The target is Fla cluster protein FlaD2 from Haloferacales.

Target sequence: MSGDATGPESRPDSQPVADGRGAEERHPEDVRFGERARALAAEAREARESFDPPPSSAADRRALECARDGVGPAVSLYIRARTGDRLVSFTGEEFELLHRAMNDWLAMYARCYGVDLDADFTVREAAEVLLRTHDVVDTAQLLTCVPERR

Starting nanobody (both chains are numbered sequentially): QVQLVESGGGLVQAGGSLRLSCAASGRTSSIKLIGWFRQAPGKEREIVGAILFGSNKTYYADSVRGRVTISRDYAQNTVYLQMNSLKPEDTAVYYCAAIVSPSRGFFFDPSAYQYWGQGTQVTVSS

The two are predicted to dock like this:
């Protein structure tokens, strides 16, 4: 648990209490993946807040963009974290942010077709489907069951 | 509410073929996905495959990939499971099930399905 106690407001003249990094120093790759998860979540949240559902004539194109540009990057980050030479460790917060990123984009995907979806899927579920289908649009379709009817 | 009735099960020799039917009635416009499951004696119910009603996209479990095909007859509100190259291991009760309200634990998970048929027995003899 002991981490580096050099926080900005810690200014005593006394010697630092912890001179080691305890269990709290993260592998640089874990930090990098976590930073990417946070960025994806921020991008998804911003996109969702400004999302303007497309007309029916543009629904397929816009839905493809949500899947390819939003769902895909979030799920792919998880897959890379689990399939590299070294398993990447997300913090609990980072993992939650990655889930939120993916589900925000799945909700937007559904809204392209006029469906208000309360998306609460896991990245593991999405990864399992993506690895079998090799197609992020198929993955969104199978998870959400959207579009509903032809 | 939706009702599902399976038919077409029976006894078949190894290497043979069989086509199962899942006839849907009631509020069939609410169906998002039909899944086929099977349960062998002493085993848990497992997915065989599924078809999305919106896009007709299909999914097949690895244990049956290449040997089964799921298709629809829109006019009769019927989903078919065509099984070829049957093996004794395919012996099971086969069920169709419908998702009308997608949620967590999606189409792999029996608990995601709101409606189930009563099942049809398939027996594959050597």
């Amino acid at each position: 648990m002991s981490g580096d106690a050099t926080g900005p407001e810690s200014r005593p003249d006394s010697q630092p209490v912890a001179d080691g990094r305890g269990a709290e120093e993260r592998h640089p790759e874990d930090v990098r993946f976590g930073e990417r998860a946070r960025a994806l979540a921020a991008e998804a949240r911003e996109a969702r807040e400004s999302f303007d559902p497309p007309p029916s004539s543009a629904a397929d194109r816009r839905a493809l963009e949500c899947a390819r540009d939003g769902v895909g990057p979030a799920v792919s980050l998880y897959i890379r974290a689990r399939t590299g030479d070294r398993l990447v460790s997300f913090t609990g917060e980072e993992f939650e942010l990655l889930h939120r990123a993916m589900n925000d984009w799945l909700a937007m995907y559904a809204r392209c077709y006029g469906v208000d979806l309360d998306a609460d899927f896991t990245v593991r579920e999405a990864a399992e489907v993506l690895l079998r289908t090799h197609d992020v649009v198929d993955t969104a379709q199978l998870l959400t069951c959207v579009p509903e009817r032809r | 509410q939706v009702q599902l009735v399976e038919s077409g099960g029976g006894l078949v020799q190894a290497g043979g073929s069989l086509r199962l039917s899942c006839a849907a009635s009631g509020r069939t416009s609410s169906i998002k996905l039909i899944g086929w499951f099977r349960q062998a004696p002493g085993k848990e119910r497992e997915i065989v495959g599924a078809i999305l009603f919106g896009s007709n996209k299909t999914y097949y479990a690895d244990s049956v990939r290449g040997r089964v095909t799921i298709s629809r007859d829109y006019a009769q509100n019927t989903v078919y499971l065509q099984m070829n190259s049957l093996k004794p291991e395919d012996t099971a009760v086969y069920y169709c099930a419908a998702i009308v309200s997608p949620s967590r634990g999606f189409f792999f998970d029996p608990s995601a399905y709101q409606y189930w048929g009563q099942g049809t027995q398939v027996t594959v003899s050597s």

Every structure and every change in binding described here comes from computation, and none has been measured.

The first variant, S101G in the nanobody's CDR3, is computed to be unfavorable relative to the starting design, which remains the reference. S101 has no stable contact with the target, and the glycine variant cannot be placed reliably, so contacts don't explain the loss. Glycine may make the loop more flexible and costlier to order.

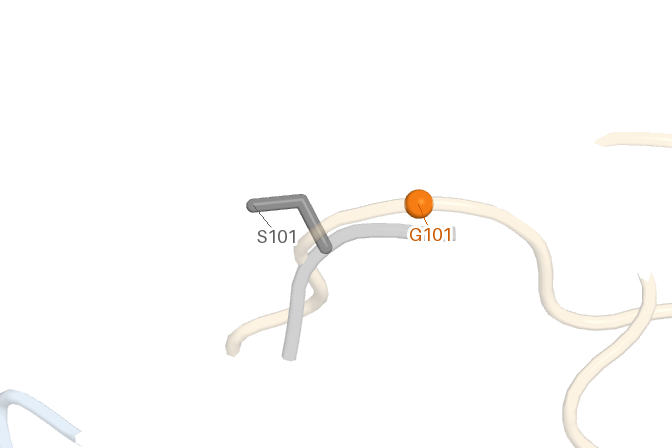
S101G, with no target residue near enough to draw; close-ups show the old side chain in gray, the new one in orange and target residues in blue. Here and below, any dashes link polar atoms that lie close in one sampled model; only those that persist from model to model count as bonds in the text.

G54A in CDR2 underperforms badly in silico. G54 only grazes the target's tail, P147 through R150, and with alanine there is no dependable model of the complex. A methyl group might disturb the turn while offering nothing to the charged residues nearby, but that is a guess.

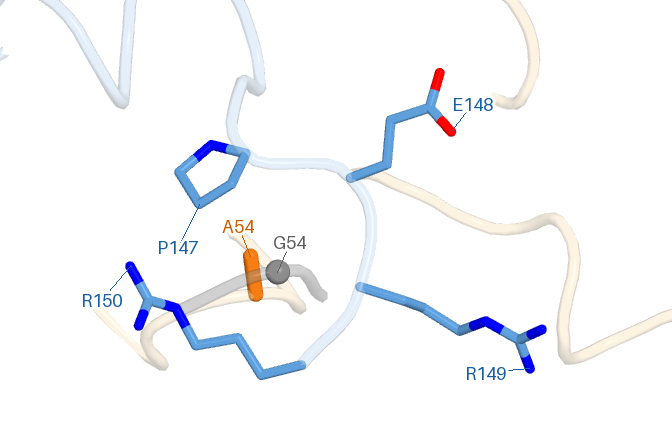
G54A beside target residues P147, E148, R149 and R150.

For G105D in CDR3, the predicted effect is strongly negative. The glycine lies just within reach of the target's E125, and the variant's binding mode is uncertain. Aspartate would put one carboxylate near another, so repulsion is a plausible cause, as is the loss of a backbone shape that glycine permits.

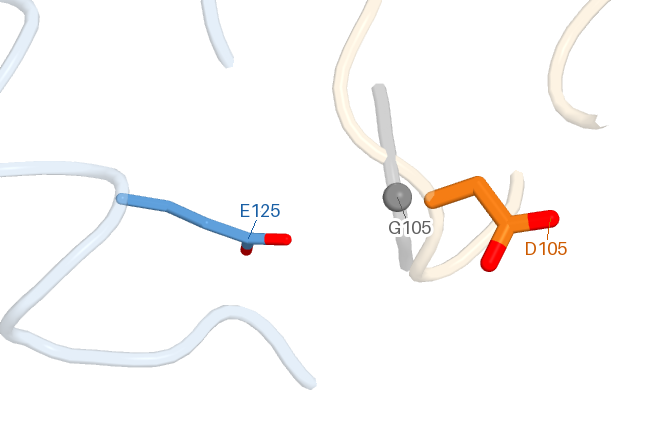
G105D overlaid on the reference pose, near target E125.

L52R in CDR2 is computed to be highly unfavorable. L52 rests against the target's Q141, L142 and C145, and the arginine variant finds no convincing pose. This largely nonpolar patch probably suits leucine much better than a long, charged side chain that needs water or an acidic partner.

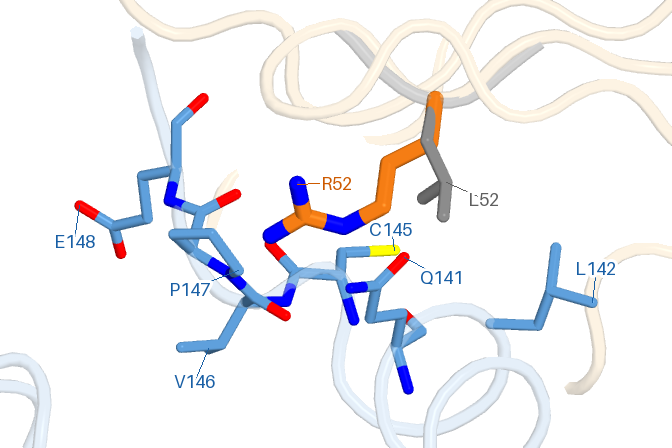
L52R superimposed on the reference pose, with target Q141, L142 and C145 through E148.

S55T, also in CDR2, outperforms the starting design in silico. Serine donates or accepts a hydrogen bond with the target's Q141, and threonine keeps that bond while adding contact with target P147. The extra methyl group appears to cover a little nonpolar surface without sacrificing the hydroxyl's role. This variant becomes the reference.

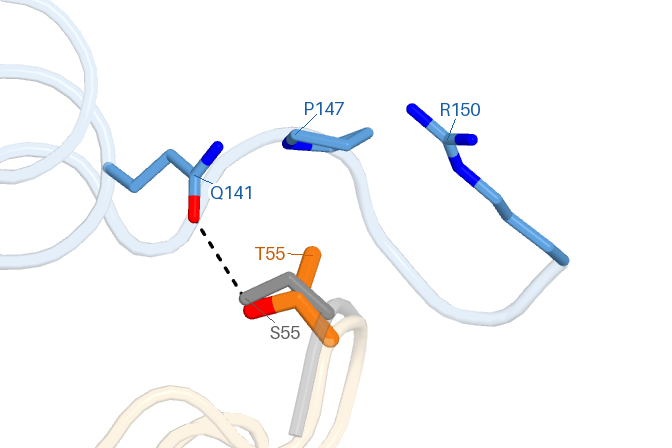
S55T with target residues Q141, P147 and R150.

Combining L33H, Y59T and F108Y has a large negative predicted effect. In the reference, L33 in CDR1 touches the target's C145, Y59 in CDR2 lies against target R132 and L142 with a hydrogen bond to R132, and F108 in CDR3 skims target E128 and R132. The variant has no trustworthy pose. A polar ring at 33 or a shorter side chain at 59 could each cost packing, but the three effects can't be separated.

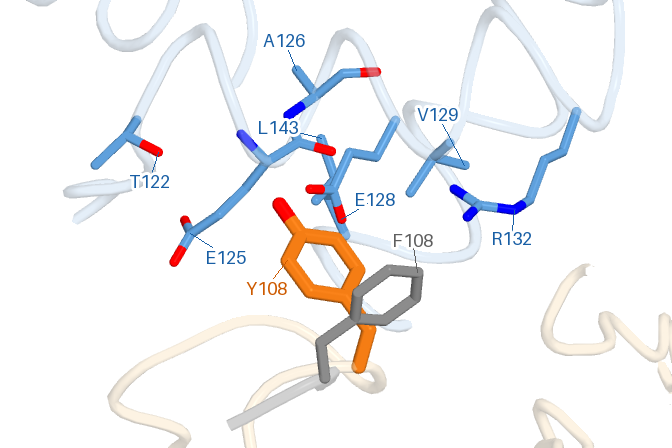
F108Y laid onto the reference pose, with target residues including E125, E128, V129 and R132.

K57V in CDR2 is computed to be favorable. Lysine contacts the target's D138 and L142 and forms a salt bridge with D138. Valine keeps both contacts without the bridge. Elsewhere, the nanobody's T55 settles more closely against target Q141, and its R104 loses a salt bridge to target D120. Exposed ion pairs often contribute little because water competes for both charges, so a compact nonpolar group beside L142 may be the better bargain. The reference now carries S55T and K57V.

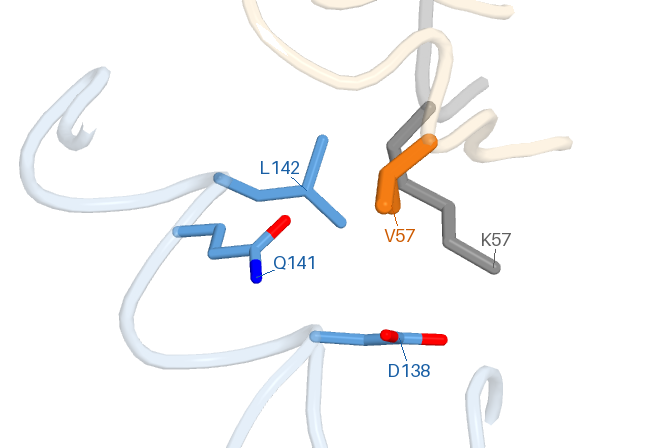
K57V with target residues D138, Q141 and L142.

The variant with L52N, R104H and F106H underperforms by a wide margin in silico. N52 trades leucine's packing for a hydrogen bond to the backbone of target Q141. In CDR3, R104 was only loosely near target D118, D120 and F121, whereas H104 sits against D118 and hydrogen bonds to its side chain and backbone. H106 contacts target F121 and hydrogen bonds to E125, but gives up phenylalanine's contacts with V129 and L143. The nanobody's K32 also gains a salt bridge to target E148. Taken together, the new polar interactions seem a poor exchange for buried hydrophobic surface.

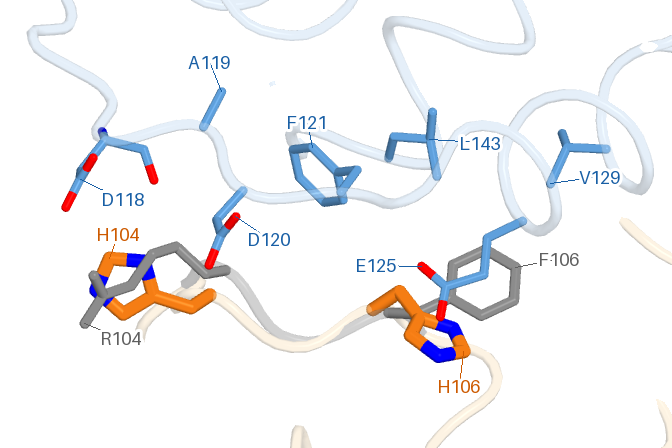
F106H and R104H with target D118 through F121, E125, V129 and L143.

With Y59E alone, the predicted effect is sharply negative. Tyrosine in the current reference lies across the target's V129, R132 and L142, while glutamate makes only glancing contact with R132, T133 and L142. An acid beside an arginine looks attractive, but no salt bridge forms between them. The nanobody's D62 also loses contact with R132, and neither F108 moving against R132 nor a bridge from K32 to target E148 compensates. The site apparently needs the ring's broad surface more than a complementary charge.

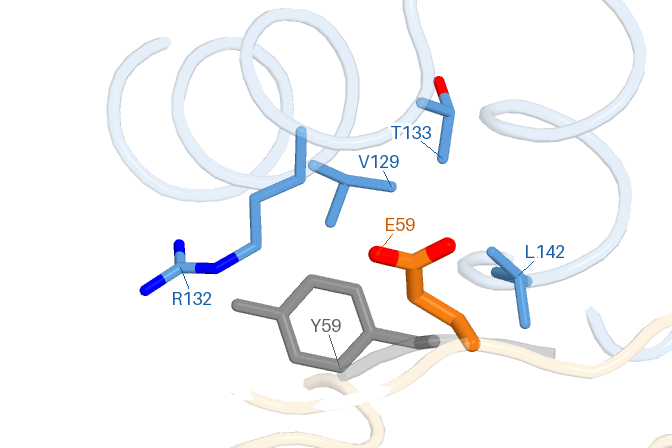
Y59E with target residues V129, R132, T133 and L142.

Y59F, P102Y and F107N together are computed to be very unfavorable. Y59F keeps the ring and removes its hydroxyl. In CDR3, P102Y replaces a rigid residue touching the target's C145, and F107N removes a ring that covers target V129 and L142. No reliable pose emerges. Asparagine looks ill suited to that hydrophobic surface, though this variant can't establish which substitution does the harm.

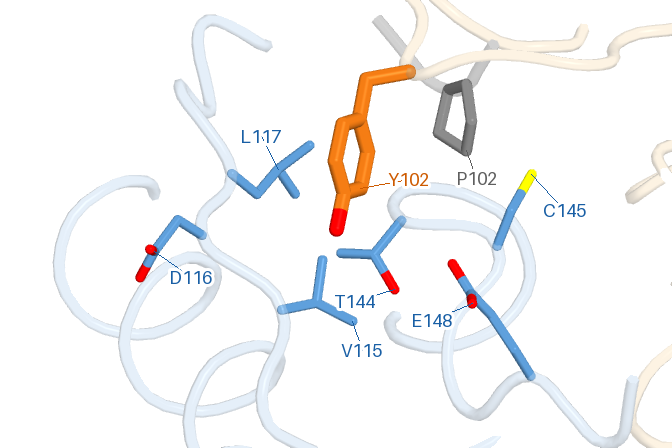
P102Y overlaid on the reference pose, with target residues including V115, L117, T144 and C145.

A variant carrying L52W, Y59H and F106L heavily underperforms the reference in silico. All three positions contribute packing: 52 and 59 both reach the target's L142, and 106 meets target E125, V129 and L143. The complex is too uncertain to assign new contacts. Tryptophan may be too bulky, histidine too polar or leucine too small, so keeping side chains broadly hydrophobic or aromatic does not ensure a fit.

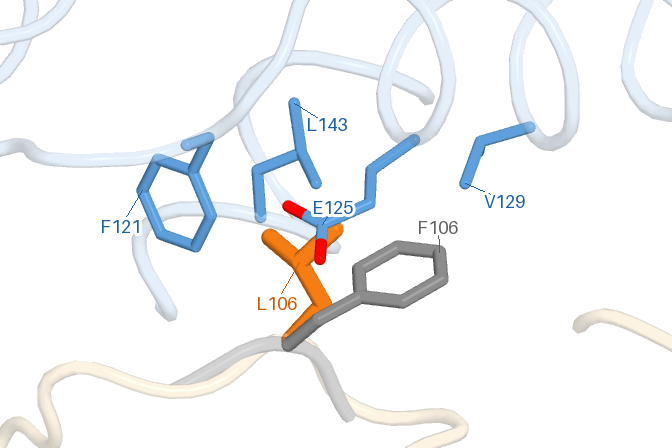
F106L superimposed on the reference pose, with target F121, E125, V129 and L143.

The predicted effect of T55S, P102Y and F106Y together is strongly negative. S55 keeps the hydrogen bond to the target's Q141 but loses threonine's packing against Q141 and P147. Y102 leaves target C145 for V115 and L117, and Y106 retains E125 while losing V129 and L143. The nanobody's K32 and R104 gain salt bridges to target E148 and D120, respectively, although K32 fits less snugly against E148. Reversing the earlier S55T gain probably contributes, and the hydroxyl at 106 may keep the ring off its nonpolar patch.

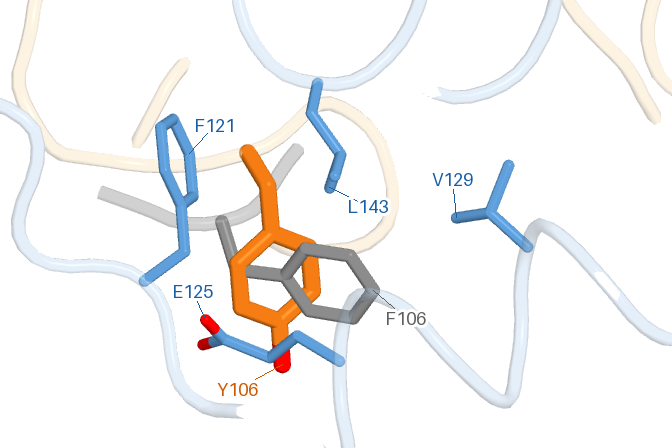
F106Y with target residues F121, E125, V129 and L143.

Introducing K32R, G54D and S101G together is computed to be favorable. R32 in CDR1 keeps lysine's contacts with the target's C145 and E148 and adds a salt bridge to E148. Where G54 only brushed the tail, D54 lies against target E148 and R149 and hydrogen bonds to the R149 backbone. G101, in place of a serine with no stable contact, comes lightly against C145.

The surroundings shift too. The nanobody's I99 now meets C145, its P102 moves from C145 to target V115, and its T55 loses packing against target Q141 and P147. Framework residue R65 ends up near the like-charged target R132. A better grip on the tail is a reasonable explanation for the gain, but no substitution can be credited individually. S101G was unfavorable alone, so it may depend on context or simply be outweighed. The result also shows that position 54 need not be glycine. All three substitutions enter the reference.

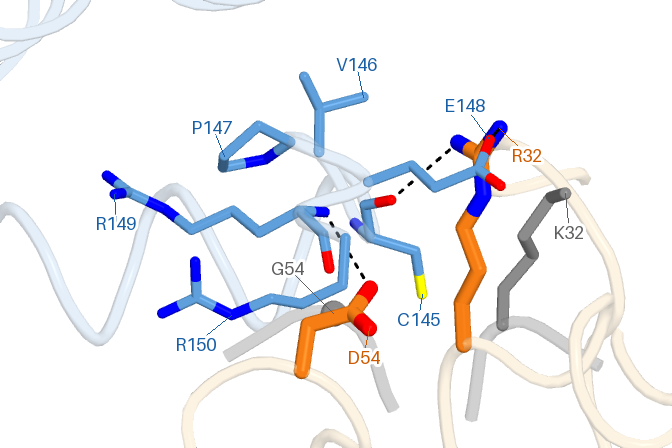
K32R and G54D beside target residues C145 through R150.

L33I, D54W and F107M in combination underperform severely in silico. Isoleucine changes the branching of the side chain touching the target's C145, tryptophan replaces the aspartate bonded to the backbone of target R149, and methionine replaces the ring over target V129 and L142. The variant cannot be positioned with any certainty. Poorer shape fit and the loss of a polar anchor are both possible causes.

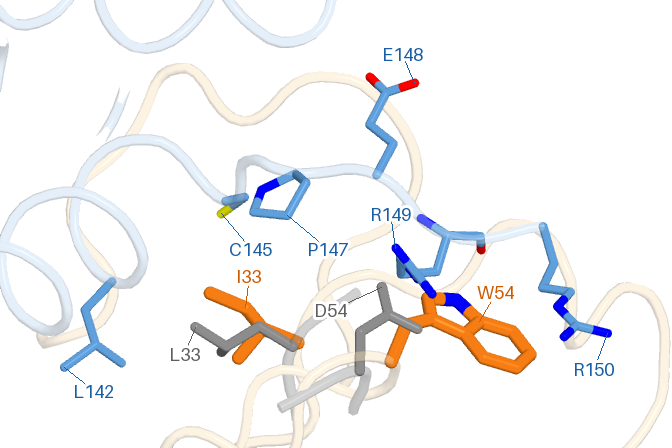
D54W and L33I with target L142, C145 and P147 through R150.

For S103R in CDR3, the predicted effect is essentially neutral. S103 hydrogen bonds to the backbone of target L143, pairs backbone to backbone with T144, and lies against T144 and C145. Arginine holds no stable contact. Meanwhile the nanobody's T55 regains its packing against target Q141 and P147, while I99 and P102 lose target C145 and V115. The contacts don't readily explain why so much change matters so little. The reference keeps serine.

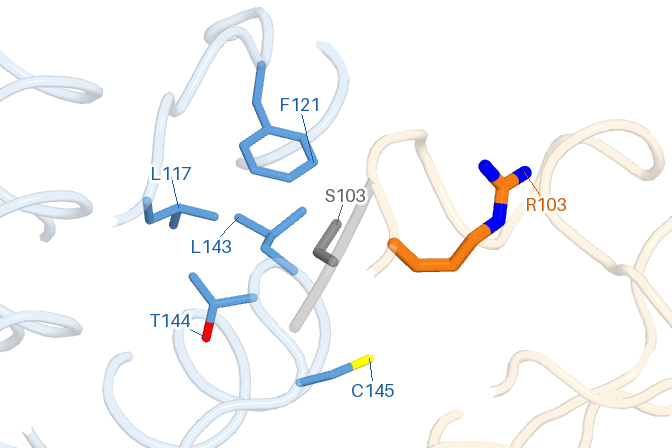
S103R with target residues L117, F121, L143, T144 and C145.

The best design overall therefore carries K32R, G54D, S55T, K57V and S101G. It is predicted to bind far better than the starting nanobody, and its interface is modelled with confidence.

Final sequence: QVQLVESGGGLVQAGGSLRLSCAASGRTSSIRLIGWFRQAPGKEREIVGAILFDTNVTYYADSVRGRVTISRDYAQNTVYLQMNSLKPEDTAVYYCAAIVGPSRGFFFDPSAYQYWGQGTQVTVSS

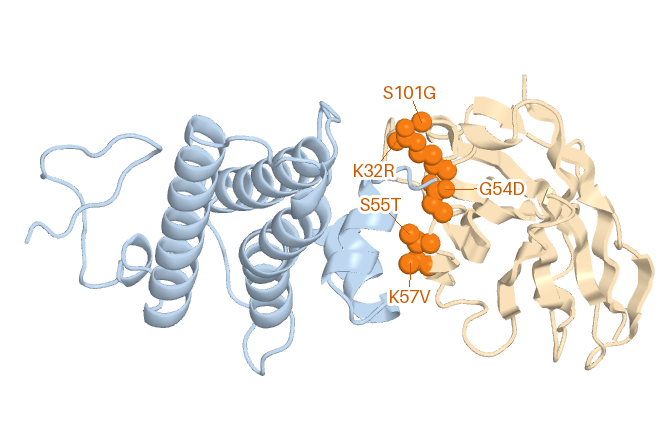
The whole final complex, with the target in pale blue, the nanobody in pale orange and the side chains that differ from the start as orange spheres.

For this target, the predictions favor well-fitted nonpolar coverage of V129, L142, L143 and C145. On the nanobody, that means leucine at 52 and tyrosine at 59, where single charged replacements fare very poorly. Leucine at 33, proline at 102 and phenylalanines at 106 and 107 also look worth keeping, although they were changed only in combinations. Around that core, the models prefer threonine at 55 to hydrogen bond with target Q141 and valine at 57 beside target L142. Arginine at 32 and aspartate at 54, as a set with glycine at 101, suit the target's E148 and R149. Position 103 seems more forgiving than its contacts suggest.

The predictions argue against aspartate at nanobody position 105 near target E125, alanine at 54, and trading hydrophobic packing for extra hydrogen bonds or salt bridges. Polar groups appear most useful at the rim, with the nonpolar center left intact.